# Changing a minibinder against a bacterial lipoyl-binding protein

The starting design is a 64-residue helical minibinder, and its target is a bacterial lipoyl-binding domain-containing protein.

Target: MAQVEGINLPDELYYQPDDHLWVRMDGTRASVGLDDLAQRSAGTVNAVRLKPPGRSIAKGKTFGTMEAGKYVGPFRAPIAGQVIEINAEVMSQPGLLNSDPYGKGWLILIEPENAARDLPDLVHGNATQTWLEKTIADWRKRGLLKG

Starting design: MDFEEIAKVVFEIIERGGRKAVHEIFEYAEEKELDDDIVERIFELFREYAKDNGYKFFPSIFKQ

In silico complex, binder last:
Amino acid sequence: MAQVEGINLPDELYYQPDDHLWVRMDGTRASVGLDDLAQRSAGTVNAVRLKPPGRSIAKGKTFGTMEAGKYVGPFRAPIAGQVIEINAEVMSQPGLLNSDPYGKGWLILIEPENAARDLPDLVHGNATQTWLEKTIADWRKRGLLKG
Amino acid sequence: MDFEEIAKVVFEIIERGGRKAVHEIFEYAEEKELDDDIVERIFELFREYAKDNGYKFFPSIFKQ
């Protein structure tokens, strides 16, 4: 568990370092959501929209949108694959991204096209703590964090 | 539909909706079945608008 000042990034997850989306691998499937640092920085999430499931999405392409108090923008796929399920609950209760970012706040379930190709670009394992420390320091210098 | 026509629609959506236009732009792109490359160009236009008007645009603002 990577942890700085109450911000938690589980070591078993993979993190897209620019978009701050986590990936949880589970057999032939992967779930995707917004990490704890990003949800705290964005403030209260007011709305989420997601593409319907069933289509494939390429790495880096938009699969949805978020509007929060401090941030608006697209969600971009951290890995390529077929979207097999979306979380309707976060579209009706977008605050789940704030209250439970690693659980009920998940966004999409993907069947990866090629996990071996895509996962090496993500932050994972022992690198997570150092990445979190650097990111927090950088975001504070840039005025992206309170406190 | 060429990109200039798409961009005109997108800017009209932005002007009336501001920061909340992000969802309407996404819904427009879905309705028109726009190619992924066009969708990414649309969100780049929205990101530039958000910067110019003092909104933060997640996640592109994190890279700068």
């Amino acid at each position: 568990m990577a942890q700085v000042e109450g911000i938690n990034l589980p070591d078993e997850l993979y993190y897209q370092p620019d978009d701050h989306l986590w990936v949880r691998m589970d057999g032939t499937r992967a779930s995707v959501g917004l990490d704890d640092l990003a949800q705290r920085s964005a403030g209260t999430v007011n709305a989420v929209r997601l593409k319907p499931p069933g289509r494939s999405i390429a790495k880096g392409k938009t699969f949805g949108t978020m509007e929060a108090g401090k941030y608006v923008g697209p969600f971009r796929a951290p890995i390529a694959g077929q979207v097999i399920e979306i979380n309707a609950e976060v579209m009706s209760q977008p605050g789940l991204l704030n209250s439970d970012p690693y659980g009920k706040g998940w966004l999409i379930l993907i069947e990866p096209e090629n996990a071996a190709r895509d996962l090496p670009d993500l932050v994972h394992g022992n690198a997570t703590q150092t990445w979190l420390e650097k990111t927090i320091a950088d975001w504070r210098k840039r005025g992206l964090l309170k406190g | 539909m060429d990109f200039e026509e798409i961009a005109k629609v997108v800017f009209e959506i932005i002007e009336r909706g501001g920061r909340k236009a992000v969802h309407e732009i996404f819904e427009y792109a879905e309705e028109k079945e726009l190619d992924d490359d066009i969708v990414e160009r649309i969100f780049e236009l929205f990101r530039e608008y958000a910067k110019d008007n003092g909104y933060k645009f997640f996640p592109s603002i994190f890279k700068q």

The binder's second and third helices lie across target strands, pairing acidic side chains with target R49, K51 and K61. The following loop runs alongside target V72, and the last helix reaches target Y71 and W139.

All structures and outcomes here are computed, not measured. Each mutant is compared with the template, the best design so far. Changes always refer to binder residues.

## A7K, E27D and K63R

Binder A7 has no steady target contact, E27 forms a salt bridge with target R49, and K63 rests against target D18. What do these changes do to predicted affinity?

Result: They raise it, and this mutant becomes the template. K7 stays off the interface, D27 keeps its bridge, and R63 adds one to target D18. That pairing may help, though no change is tested alone.

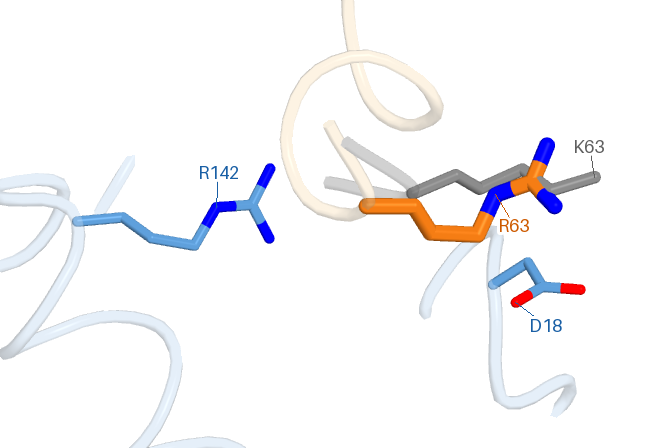
K63R near target D18 and R142, with the old side chain gray, the new one orange and target residues blue. Only one of the repeated predictions is pictured each time, with dashes for its possible hydrogen bonds; some don't hold up in repeat predictions, and the text doesn't count them.

## R19Y and F58W

Binder R19 touches target V72, pairs with E67 and hydrogen-bonds to G69. Binder F58 nestles among target L34, A38, M66 and Y71. Do these changes loosen the modelled hold?

Result: No, it is about the same, and the template stays. Y19 retains only target V72, while W58 keeps L34 and M66. A new bridge from binder R63 to target D19 may offset the losses.

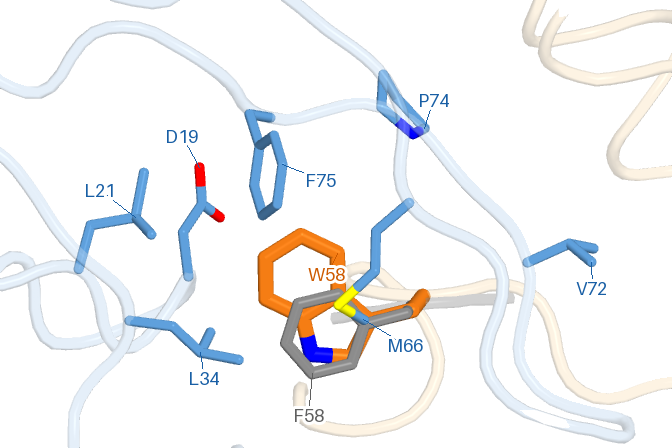
F58W among target L34, M66 and F75.

## H23Q, F43N and R63E

Binder H23 lies across target A47–R49 and T65–E67, hydrogen-bonding to T65. Binder F43 covers target T62, T65 and P74, and R63 pairs with target D18. Are these changes worth keeping?

Result: No, predicted binding declines sharply. No reliable bound arrangement emerges. Removing two rings and placing an acid near target D18 could each contribute.

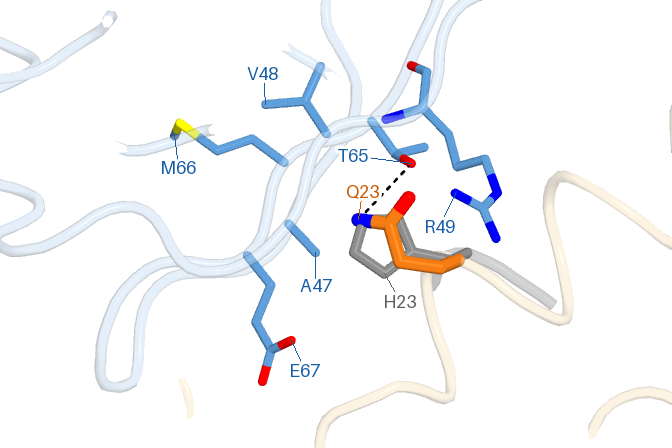
H23Q near target A47, T65 and E67.

## H23F and F62M

Binder H23 hydrogen-bonds to target T65, while F62 sits against target S41, Y71, W139 and L144. Is this mutant predicted to be the better binder?

Result: No, it is predicted worse. F23 preserves most of the packing but cannot make the hydrogen bond, and flexible M62 finds no steady contact. Either loss could matter.

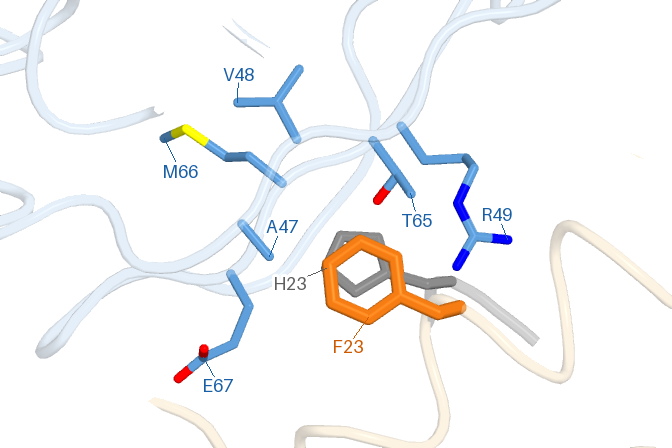
H23F near target R49, T65 and M66.

## F58Y and I61A

Binder F58 touches target L34, A38, M66 and Y71, while I61 bonds through its backbone to target R142. What outcome is expected relative to the template?

Result: Binding likely improves, and this mutant becomes the template. Y58 hydrogen-bonds to the backbone of target D19 and gains G73, P74 and F75. A61 keeps its bond and meets target Y71. The added hydroxyl and the smaller neighbour may both improve the fit.

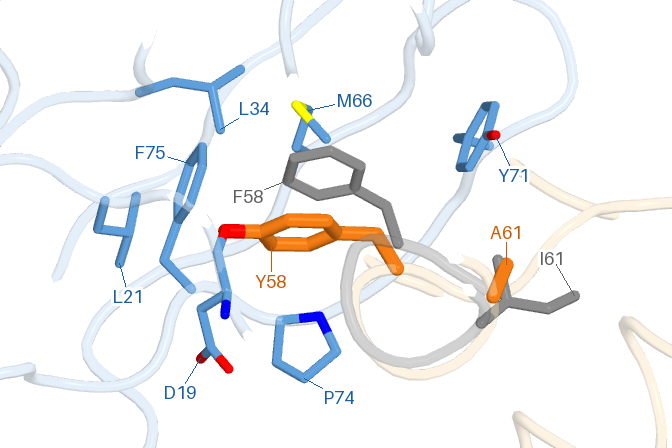
F58Y and I61A near target D19, Y71 and F75.

## R19T, K20M and F26Y

Binder R19 and K20 both pair with target E67, and F26 spans target R49–K51 and T62–T65. What do these changes do to predicted affinity?

Result: They lower it greatly. Both salt bridges vanish. Y26 hydrogen-bonds to the backbone of target T62 and F63 but leaves R49 and L50. Lost charge pairing and a displaced ring are plausible causes.

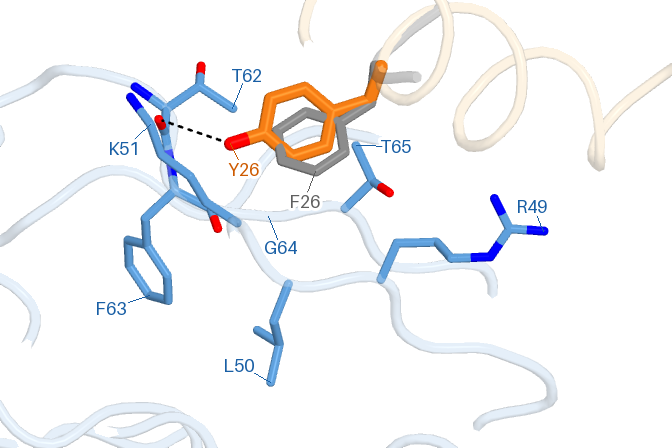
F26Y near target L50, T62 and F63.

## E30K, E40Q and F57D

Binder E30 pairs with target K51 and R55, E40 touches target K61 and hydrogen-bonds to T62, and F57 covers target G73 and P74. Do these changes weaken the modelled hold?

Result: Yes, severely, and the binder has no dependable placement. The mutant probably suffers from facing a basic patch with less negative charge and from losing a hydrophobic ring.

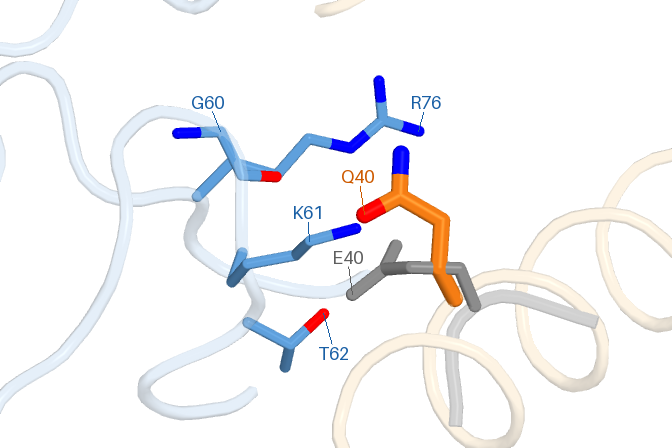
E40Q near target K61 and T62.

## A61S and F62Y

Binder A61 touches target Y71, and F62 contacts target A38, Y71 and W139. Would these changes be worth adopting?

Result: No, predicted binding declines. S61 loses target Y71, yet Y62 keeps its partners and adds a hydrogen bond to the backbone of target A38. The contacts do not clearly explain the decline.

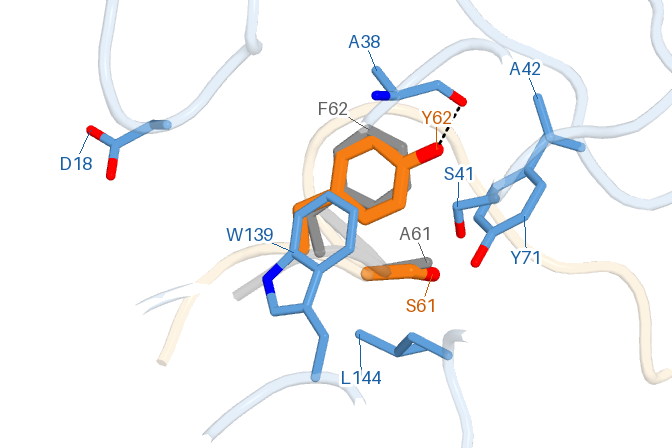
F62Y and A61S near target A38, Y71 and W139.

## D37Q, K56W and A61V

Binder D37 pairs with target K61. Binder K56 bonds backbone to backbone with target K70 and V72, and both K56 and A61 touch target Y71. Is this mutant predicted to bind better?

Result: No, worse. W56 adds packing and V61 keeps its contacts, but Q37 disengages and binder E40 loses its bonds to target T62. Loosening of the third helix may be responsible.

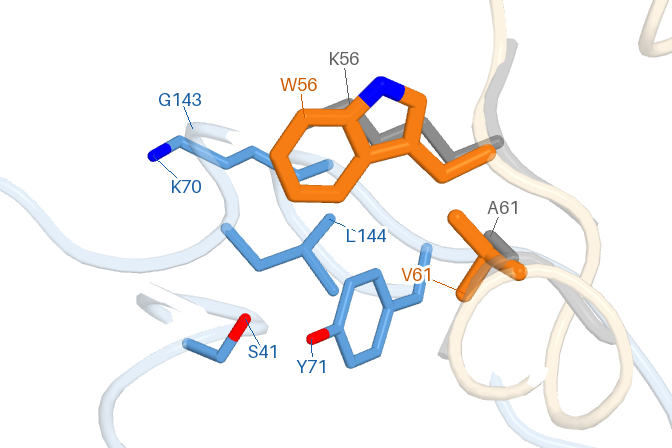
K56W and A61V near target K70, Y71 and L144.

## K20W, F57L and F62E

Binder K20 pairs with target E67, F57 covers target G73 and P74, and F62 meets target A38, Y71 and W139. How is binding expected to compare?

Result: It is likely much impaired. W20 moves to target A47, L57 only grazes the target, and E62 has no steady partner. A charge probably suits the largely nonpolar site of F62 poorly.

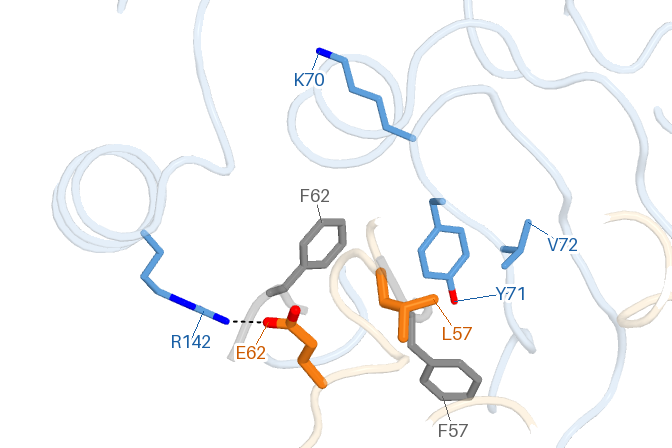
F62E and F57L near target Y71, V72 and R142, with the old binder laid onto the new pose.

## G54V and F62V

Binder G54 is a loop residue without steady target contact, whereas F62 leans on target A38, Y71 and W139. What happens to predicted affinity?

Result: It falls steeply. The binder shifts, neither valine engages, and binder K56 loses its backbone bonds. V62 may be too short, and V54 may restrict the loop's shape.

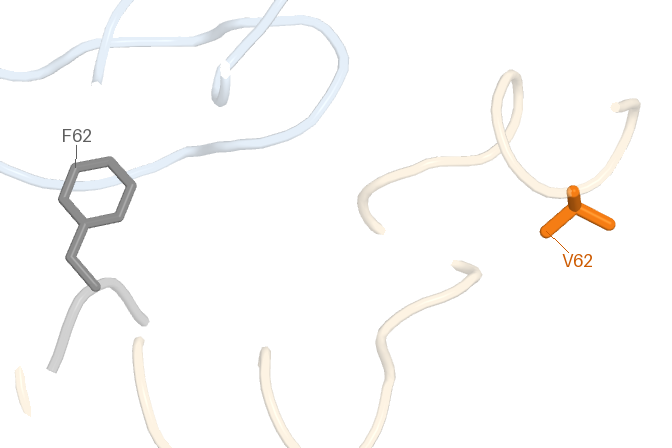
F62V, with the old binder laid onto the new pose and no target residue close enough to draw.

## F62H and R63K

Binder F62 contacts target A38, Y71 and W139, while R63 touches target D18 and pairs with D19. Do these changes reduce the modelled hold?

Result: Yes, it is reduced. Both keep backbone bonds to target R142, but H62 packs only against W139 and K63 leaves both aspartates. The smaller, more polar ring probably fills its site less well.

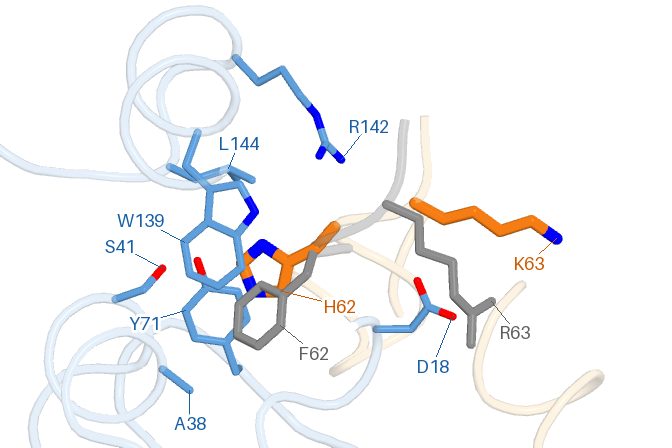
F62H and R63K near target D18, Y71 and W139.

## H23E and K56Y

Binder H23 touches target A47 and T65–E67, and K56 bonds to the backbone of target K70 and V72. Are these changes worth keeping?

Result: No, predicted binding drops. Y56 preserves the backbone bonds, but E23 touches only target R49. Losing histidine's packing and hydrogen bond seems the likelier cause.

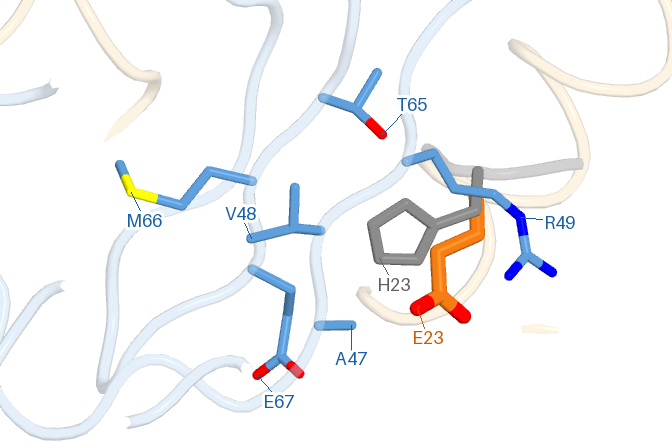
H23E near target R49, T65 and E67.

## E40L and A61Y

Binder E40 touches target K61 and hydrogen-bonds to T62, while A61 meets target Y71 and R142. Is this mutant predicted to be the better binder?

Result: No, far worse. L40 still touches target K61 but offers neither charge nor side-chain hydrogen bonds. Y61 moves to target P74, and binder F57 loses that contact, suggesting crowding.

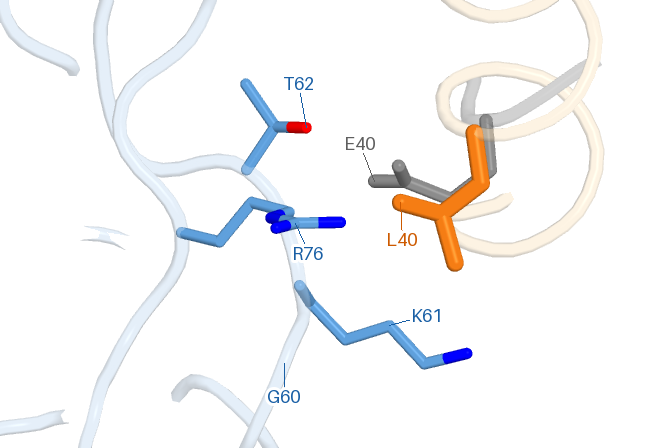
E40L near target K61 and T62.

## F3W and E40D

Binder F3 makes no steady target contact, and E40 lies against target K61 while hydrogen-bonding to T62. What outcome is expected?

Result: Binding likely improves, making this the template. D40 trades those hydrogen bonds for a salt bridge with target K61. The shorter acid may meet the lysine better, although W3, still off the interface, could help indirectly.

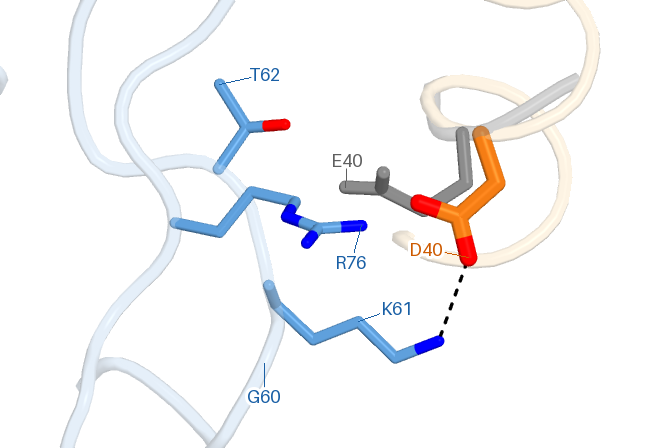
E40D near target K61 and T62.

## H23N and Y55G

Binder H23 spans target A47–R49 and T65–E67, while Y55 just brushes target K70. What do these changes do to predicted affinity?

Result: They lower it greatly. N23 hydrogen-bonds to target E67 but loses most of the packing. G55 makes no steady contact and may loosen the loop, as binder K56 lets go of target K70 and Y71.

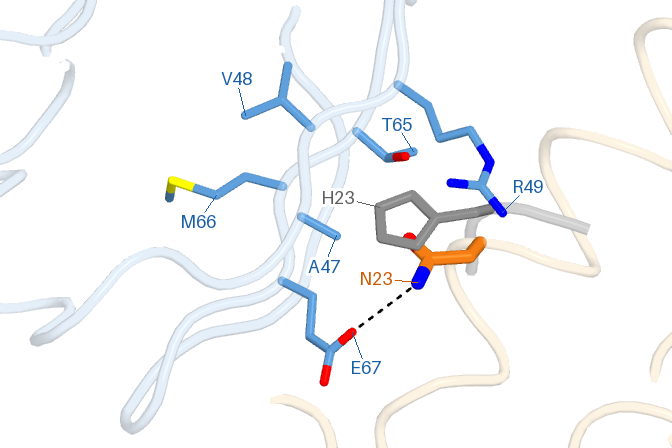
H23N near target R49, T65 and E67.

## Y58F and F62W

Binder Y58 hydrogen-bonds to target D19, and F62 rests on target A38, Y71 and W139. Do these changes weaken the modelled hold?

Result: No, it is essentially unchanged, and the template stays. F58 loses that bond, while W62 spreads onto target D19, H20 and L34 and hydrogen-bonds to S41. Gain and loss may cancel.

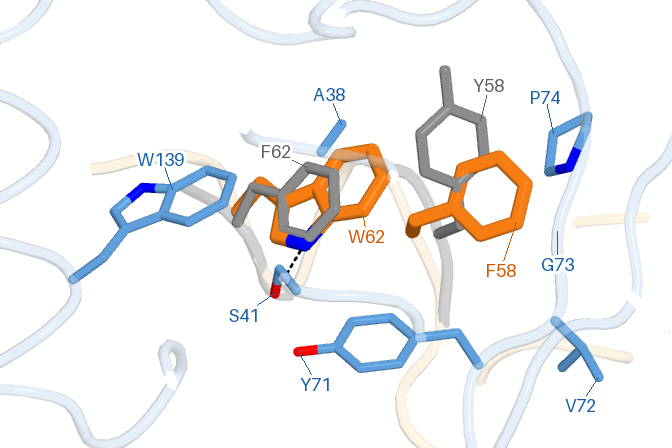
F62W and Y58F near target S41, Y71 and W139.

## The best design

The best design carries F3W, A7K, E27D, E40D, F58Y, I61A and K63R, and is predicted to bind far better than the start.

Final design: MDWEEIKKVVFEIIERGGRKAVHEIFDYAEEKELDDDIVDRIFELFREYAKDNGYKFYPSAFRQ

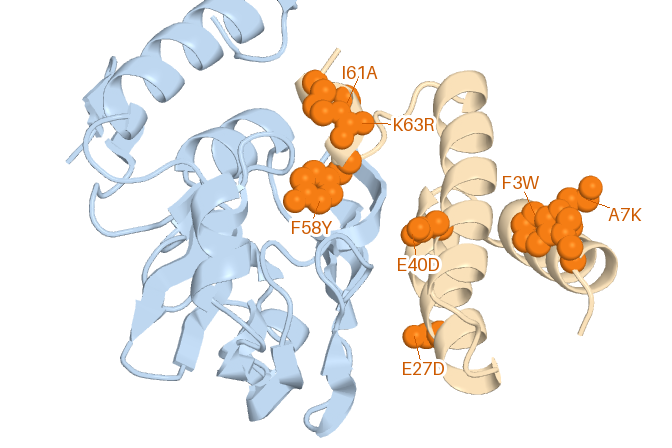
The final complex, with the target pale blue, the binder pale orange and side chains that differ from the start as orange spheres.

## What this target wants

Because changes come in groups, preferences at single positions are inferences. The predictions favor binder H23 and F26 over the target strands around T65, with F43 and F57 covering target P74. They favor acids at binder 27, 30, 37 and 40 facing target R49, K51, R55 and K61, and basic residues at binder 19, 20 and 63 near the target's acids.

Further along, the predictions favor a binder loop that keeps its backbone bonds to target V72, an aromatic ring at 58 and a small alanine at 61. Binder 62 suits phenylalanine, or possibly tryptophan, against target Y71 and W139.

They disfavor replacing binder H23, removing the acids, putting a bulky residue at 61, or placing a small, flexible or charged residue at 62. Extra hydrogen bonds alone do not ensure better predicted binding.